The target is a DNA binding HTH domain-containing protein from Acinetobacter.

Target sequence: MAQKVATPLIQVDPAVFTRFIQENDGAVRGLLLSQLEDILIQGCMAVYGNNQTRIAEALGVNRGTLRTRMKELGYIGL

Starting nanobody, numbered sequentially along the chain: QVQLQESGGGLVQAGGSLRLSCAASGSVSSTGARGWYRQAPGKQREFVAISKEIVTVYAGSVKGRFTISRDNAKNTVYLQMNSLEPEDTAVYYCNVVSRGENYWGQGTQVTVSA

The predicted pose of the binder on its target:
């Protein structure tokens, strides 16, 4: 059984967040979710290495979805 | 290839501050996610902080005391560590994933004395 780590805290500076919304009209959701997804994939790779099956399992997505996102985020080649 | 070089570690008294740096070179995106991890003697490597553009995630144990920041022009990520405690003693590693490969620095020792 893996040892539970302290609960992570997601932070965005309030002034930066306001500016981000203002400057990215029409794309806010996609851009912000992509940043979080990149962080999650990198975190999983730090823990599990380049094991896409384990990473997909940890993230709760199928391998095809993971592979598509990894290509879009630059983790693997097209 | 990617090369990561941590610096800024050292010996500090409890309550003190240190600023760690991690310079990245080679084929790595300047806007990619950058992480900090640490490993104390006899313990597993544990997550400290990670940042991508405007989103930052911290381990709960360092919330409010540590701040990650980055200088994209220098391809460098920083970890400002304030209010240091003896339990923060560890080797600190930076981490990046580039082209599907994990890259880790060699680590920088942080020692916090009571």
């Amino acid at each position: 059984m893996a040892q539970k780590v302290a609960t992570p805290l997601i932070q965005v500076d309030p002034a930066v967040f306001t500016r981000f919304i203002q400057e990215n009209d029409g794309a806010v959701r996609g851009l912000l979710l992509s940043q979080l997804e990149d962080i999650l994939i990198q975190g999983c790779m730090a823990v599990y290495g380049n094991n896409q099956t384990r990473i997909a399992e940890a993230l709760g997505v199928n391998r095809g979805t993971l592979r598509t996102r990894m290509k879009e985020l630059g983790y693997i080649g097209l | 290839q990617v090369q990561l070089q941590e610096s800024g570690g050292g010996l500090v008294q409890a309550g003190g501050s240190l600023r760690l740096s991690c310079a990245a070179s080679g084929s790595v995106s300047s806007t990619g996610a950058r992480g900090w991890y640490r490993q104390a003697p006899g313990k597993q490597r544990e997550f400290v902080a990670i940042s991508k553009e405007i989103v930052t995630v911290y381990a709960g144990s360092v919330k409010g005391r540590f701040t990650i920041s980055r200088d994209n022009a220098k391809n460098t990520v920083y970890l400002q560590m304030n209010s240091l405690e003896p339990e923060d003693t560890a080797v600190y590693y930076c981490n990046v994933v580039s082209r599907g490969e994990n890259y880790w620095g060699q680590g920088t020792q942080v020692t916090v004395s009571a």

All structures and outcomes here are computed predictions, and none has been tested in the laboratory.

## Mutant 1: V97H and N102L

With V97H and N102L in CDR3, the nanobody is predicted to bind better than the starting design. H97 keeps the valine's packing against target Q42, M45 and Y75 and adds a backbone hydrogen bond to Q42. L102 gives up the asparagine's hydrogen bond to the target M45 backbone and instead lies against Q42, M45 and A46, a largely nonpolar helical surface that should suit leucine. Neither substitution can be credited alone, and both enter the reference, the best design so far.

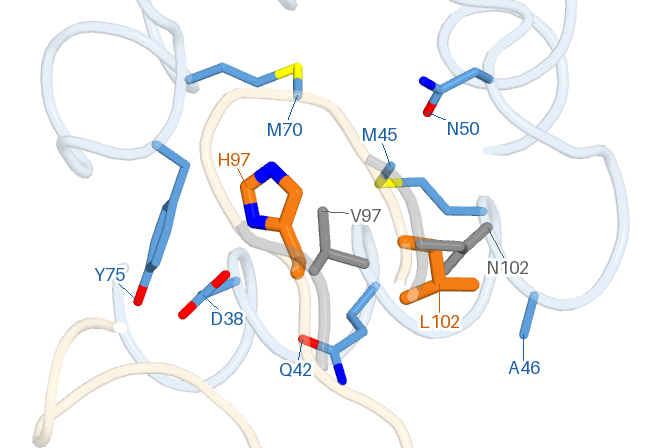
V97H and N102L near target Q42, M45, A46 and Y75, with old side chains in gray, new ones in orange and target residues in blue. In every panel, a dashed line is a polar contact in that particular model; the description keeps to bonds found in a majority of the models.

## Mutant 2: K52S

The CDR2 substitution K52S is predicted to bind far worse than the reference. The lysine lies along target Q35, D38 and I39 and forms a salt bridge with D38. Serine has neither the reach nor the charge to do this, which may be why the mutant cannot be placed reliably on the target.

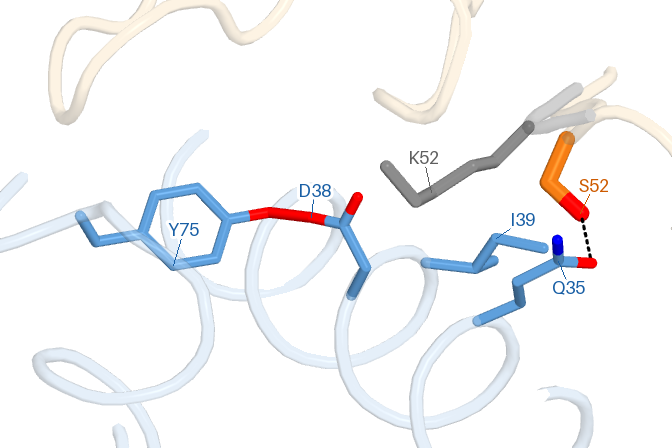
K52S beside target Q35, D38 and I39.

## Mutant 3: L102A

Predicted binding is far worse with L102A in CDR3. Alanine makes no consistent contact where leucine covered target Q42, M45 and A46, and a new hydrogen bond from binder Y37 to Q42 does not compensate. This surface appears to need more nonpolar bulk than a methyl group supplies.

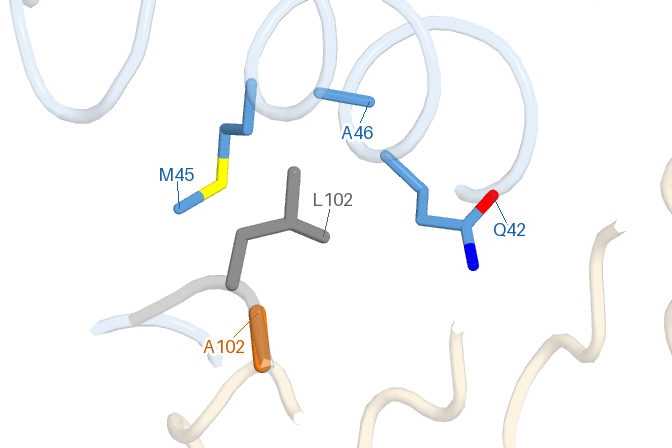
L102A beside target Q42, M45 and A46.

## Mutant 4: G32S and V57L

Combining G32S in CDR1 with V57L in CDR2 gives far worse predicted binding. G32 only grazes target Y75, and serine finds no stable partner. L57 adds target L9 to the valine's contacts with I10 and I39, but neighboring binder Y58 loses its packing and backbone pairing with L9 and rests on Q11 instead. Leucine may disturb the pairing with this target strand, though the serine could also be responsible.

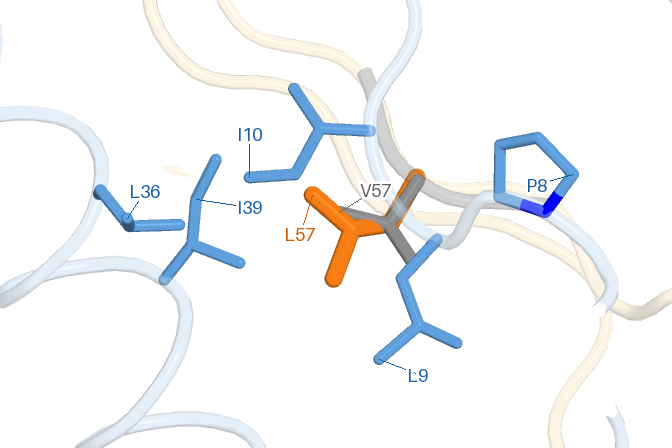
V57L among target L9, I10, L36 and I39.

## Mutant 5: R99L

R99L in CDR3 is predicted to bind about as well as the reference. The arginine's backbone hydrogen-bonds to that of target Y75, whereas leucine only brushes G74 and Y75. Neither that bond nor the positive charge seems essential, and the reference stays as it is.

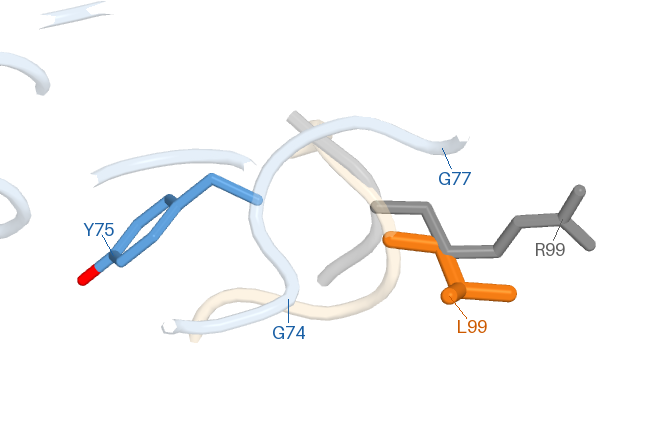
R99L near target G74, Y75 and G77.

## Mutant 6: K52L

Placing K52L in CDR2 makes predicted binding far worse, and no dependable complex emerges. Leucine could in principle mimic some of the lysine's packing on target Q35 and I39, but it cannot pair with the acidic D38. Together with the serine result, this suggests that the position needs a long, positively charged side chain.

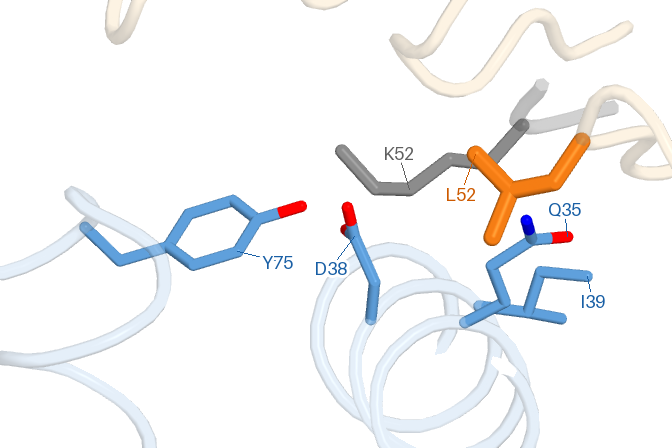
K52L beside target Q35, D38 and I39.

## Mutant 7: R99E

The charge reversal R99E leaves predicted binding essentially unchanged and is not kept. Glutamate loses the backbone bond to target Y75 and only skims G74, which binder H97 now contacts. Binder V55 also loses its backbone hydrogen bond to target Q35. Since basic, nonpolar and acidic residues fare alike, the side chain at 99 probably contributes little.

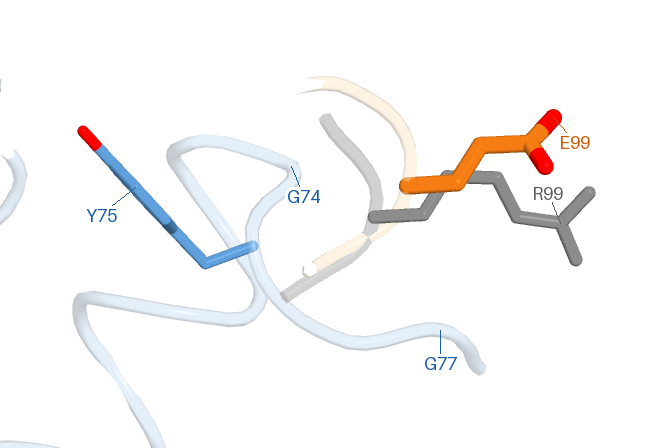
R99E near target G74, Y75 and G77.

## Mutant 8: E101I

The mutant carrying E101I in CDR3 is predicted to bind better. Glutamate hydrogen-bonds to target N50, while isoleucine has no persistent contact with the target, so the contacts do not explain the gain. An effect on the shape of the loop is possible. I101 joins the reference.

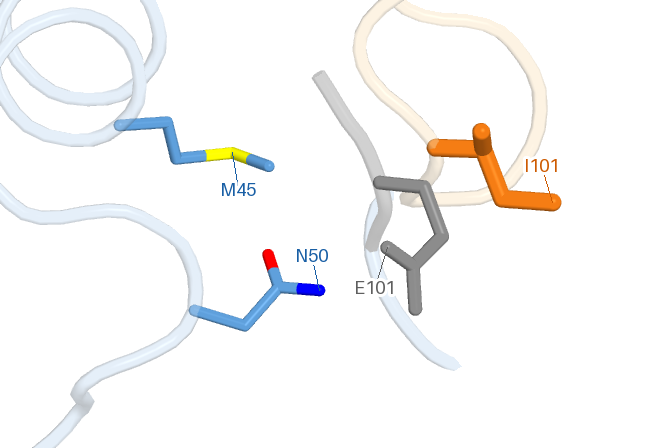
E101I near target M45 and N50.

## Mutant 9: V57I

V57I in CDR2 is predicted to bind worse. Isoleucine packs on target I10 and I39 just as valine does. Elsewhere, binder V55 loses its backbone hydrogen bond to target Q35, and binder H97 gains a bond to the target G74 backbone. The V55 bond also disappears harmlessly with R99E, so it is a weak explanation. The site may simply have little room for an extra carbon.

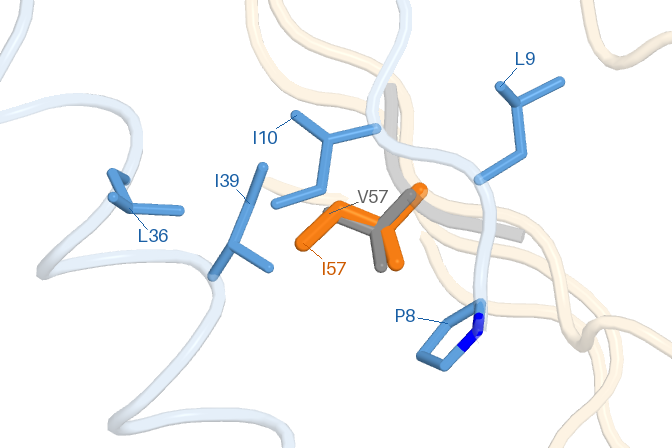
V57I among target L9, I10, L36 and I39.

## Mutant 10: N95R

With N95R in CDR3, predicted binding becomes far worse. The compact asparagine hydrogen-bonds to target Q42, whereas the arginine mutant has no trustworthy bound arrangement. A long, charged side chain is probably hard to fit so close to the target helix.

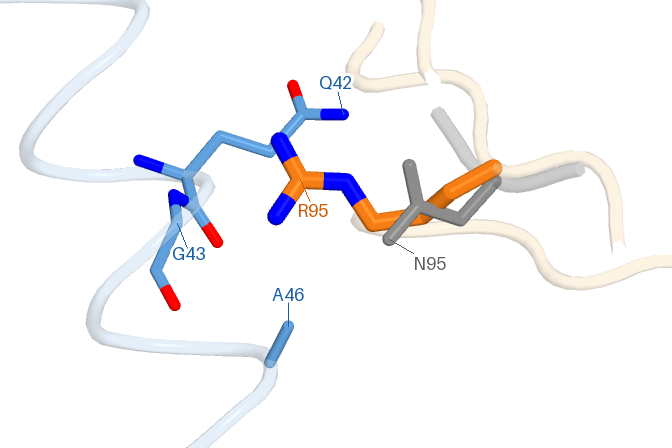
N95R laid onto the reference's pose, beside target Q42, G43 and A46.

## Mutant 11: I50F

The CDR2 substitution I50F also leads to far worse predicted binding. The isoleucine sits against target I39 and Q42, and with phenylalanine the position of the nanobody becomes uncertain. Both residues are hydrophobic, so the size and shape of the ring are the likely problem.

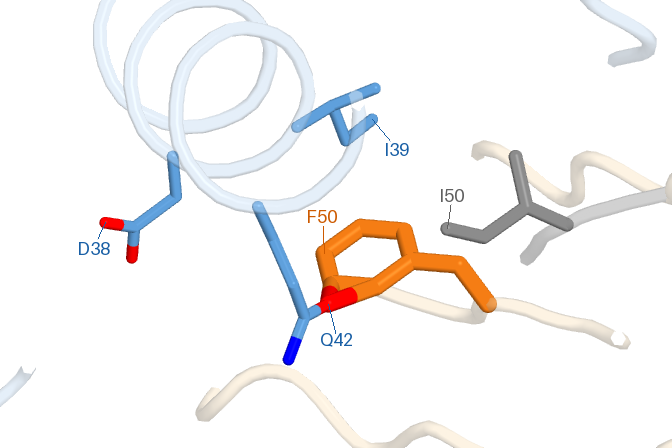
I50F beside target D38, I39 and Q42.

## Mutant 12: I54L

I54L in CDR2 is predicted to bind far worse. Isoleucine fits a hydrophobic cluster of target V12, V16, F20 and L32. Leucine keeps most of this packing and the backbone bond to Q35, but no longer reaches V12. The backbone bonds from binder V55 to target Q35 and from binder G100 to target Y75 also go. Because these side chains are isomers, the cluster seems sensitive to where the branch falls.

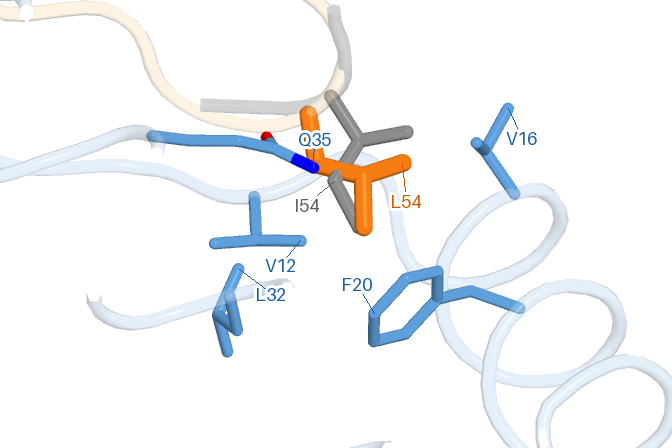
I54L among target V12, V16, F20, L32 and Q35.

## Mutant 13: N95G

Removing a CDR3 side chain with N95G makes predicted binding worse. Glycine hardly meets target Q42, which now hydrogen-bonds to binder Y37 and the binder G35 backbone instead. Binder I50 loses its packing on Q42, and binder V55 and G100 lose backbone bonds to target Q35 and Y75. With arginine also disfavored, position 95 appears to suit a modest polar side chain.

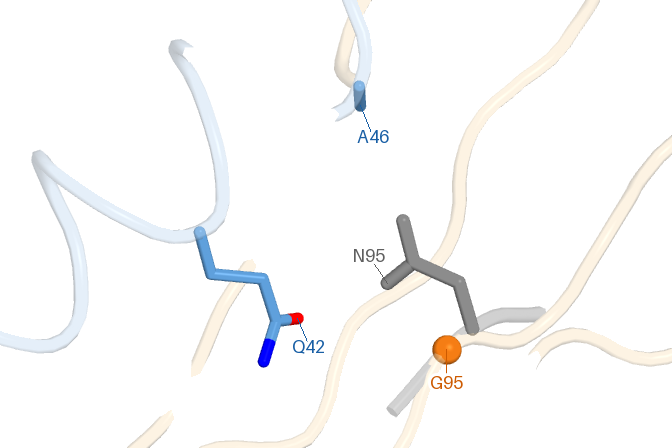
N95G beside target Q42 and A46.

## Mutant 14: Y58W

Y58W in CDR2 yields a mutant predicted to bind better. Tryptophan retains the tyrosine's packing and backbone pairing with target L9 and adds a hydrogen bond to Q11. Binder I54 gains a backbone bond with target D13, although binder I50 and V57 lose contact with target Q42 and I10, respectively. The indole offers both a broad face and a hydrogen bond donor, which plausibly secures CDR2 along the target strand. W58 is carried into the reference.

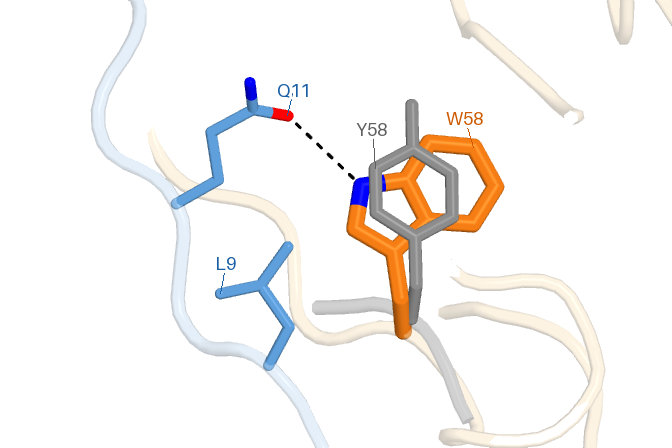
Y58W beside target L9 and Q11.

## Mutant 15: I50D and H97Y

Together, I50D in CDR2 and H97Y in CDR3 are predicted to bind worse. Aspartate still touches target I39, but puts a charge against a hydrocarbon side chain. Y97 reaches target M45 and M70 as well as Y75, the histidine's partner in the reference, while binder L102 loses its packing on target Q42. The poorly matched charge is a plausible cause, but the two effects cannot be separated.

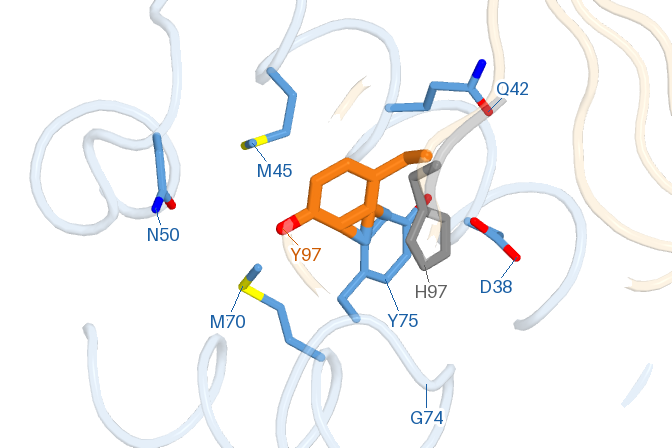
H97Y near target M45, M70 and Y75.

## Mutant 16: R34P

Predicted binding worsens with R34P in CDR1. Both residues only lightly touch target Q42. Binder W58 loses its packing on target L9, while binder I50 regains Q42 and binder E53 hydrogen-bonds to target Q35. These mixed changes give no clear cause, although proline may strain the nanobody's own backbone.

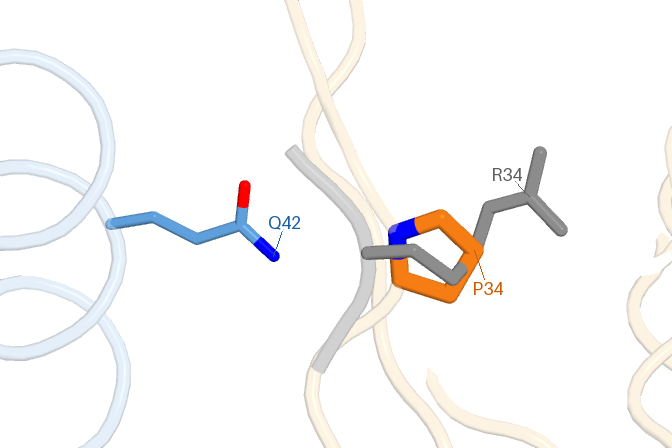
R34P beside target Q42.

## Mutant 17: S51V

S51V in CDR2 makes no appreciable difference to predicted binding and is not kept. Serine and valine both make only glancing contact with target I39, so the added hydrophobicity probably has little to act on. Binder H97 picks up target G74 without evident benefit.

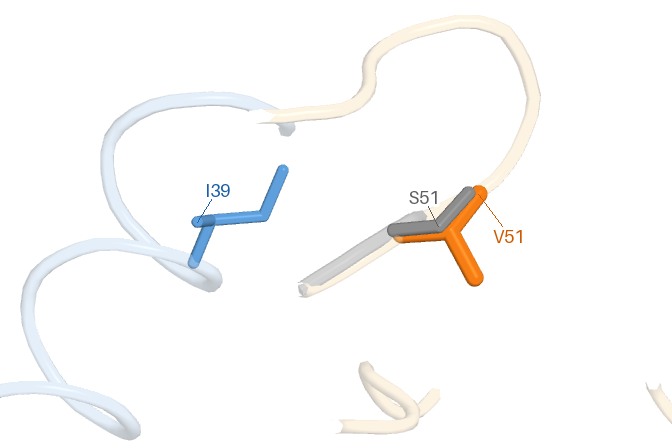
S51V beside target I39.

## What the target wants

The best design carries Y58W, V97H, E101I and N102L. It is predicted to bind far better than the starting nanobody, and its interface is modelled with confidence.

Final sequence: QVQLQESGGGLVQAGGSLRLSCAASGSVSSTGARGWYRQAPGKQREFVAISKEIVTVWAGSVKGRFTISRDNAKNTVYLQMNSLEPEDTAVYYCNVHSRGILYWGQGTQVTVSA

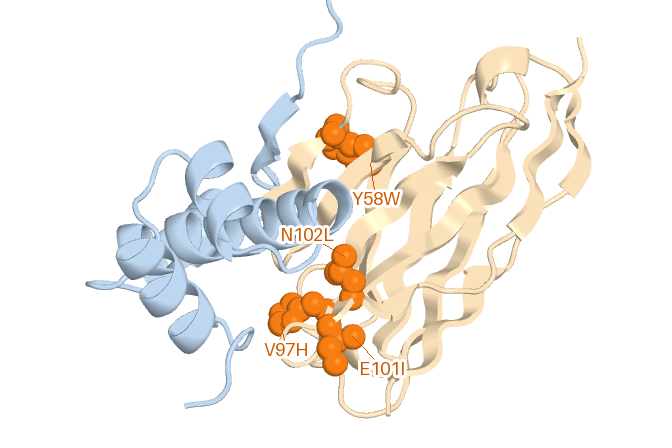
The final complex, with the target in pale blue, the binder in pale orange and side chains that differ from the start as orange spheres.

The predictions favor a CDR2 that pairs its backbone with target L9, Q11 and D13, with tryptophan at binder position 58 to pack on L9 and hydrogen-bond to Q11. They also favor closely fitted, beta-branched side chains in this loop: I54 in the cluster of target V12, V16, F20 and L32, and I50 and V57 against target I39. Binder K52 supplies the length and positive charge that suit target D38.

Further along the target helix, the preferred arrangement is a compact polar N95 bonded to target Q42 and a nonpolar L102 covering Q42, M45 and A46, with framework Y37 and W104 also resting on A46. Binder H97 and the G100 backbone hold target Y75, though histidine's own contribution is not isolated. Isoleucine is favored over glutamate at binder position 101 for reasons that remain unclear, and positions 51 and 99 tolerate the changes tried.

Within the binder, the predictions argue against removing the charge at 52, enlarging 50 or 57, shifting the branch at 54, shrinking 102, putting arginine or glycine at 95, or introducing proline at 34.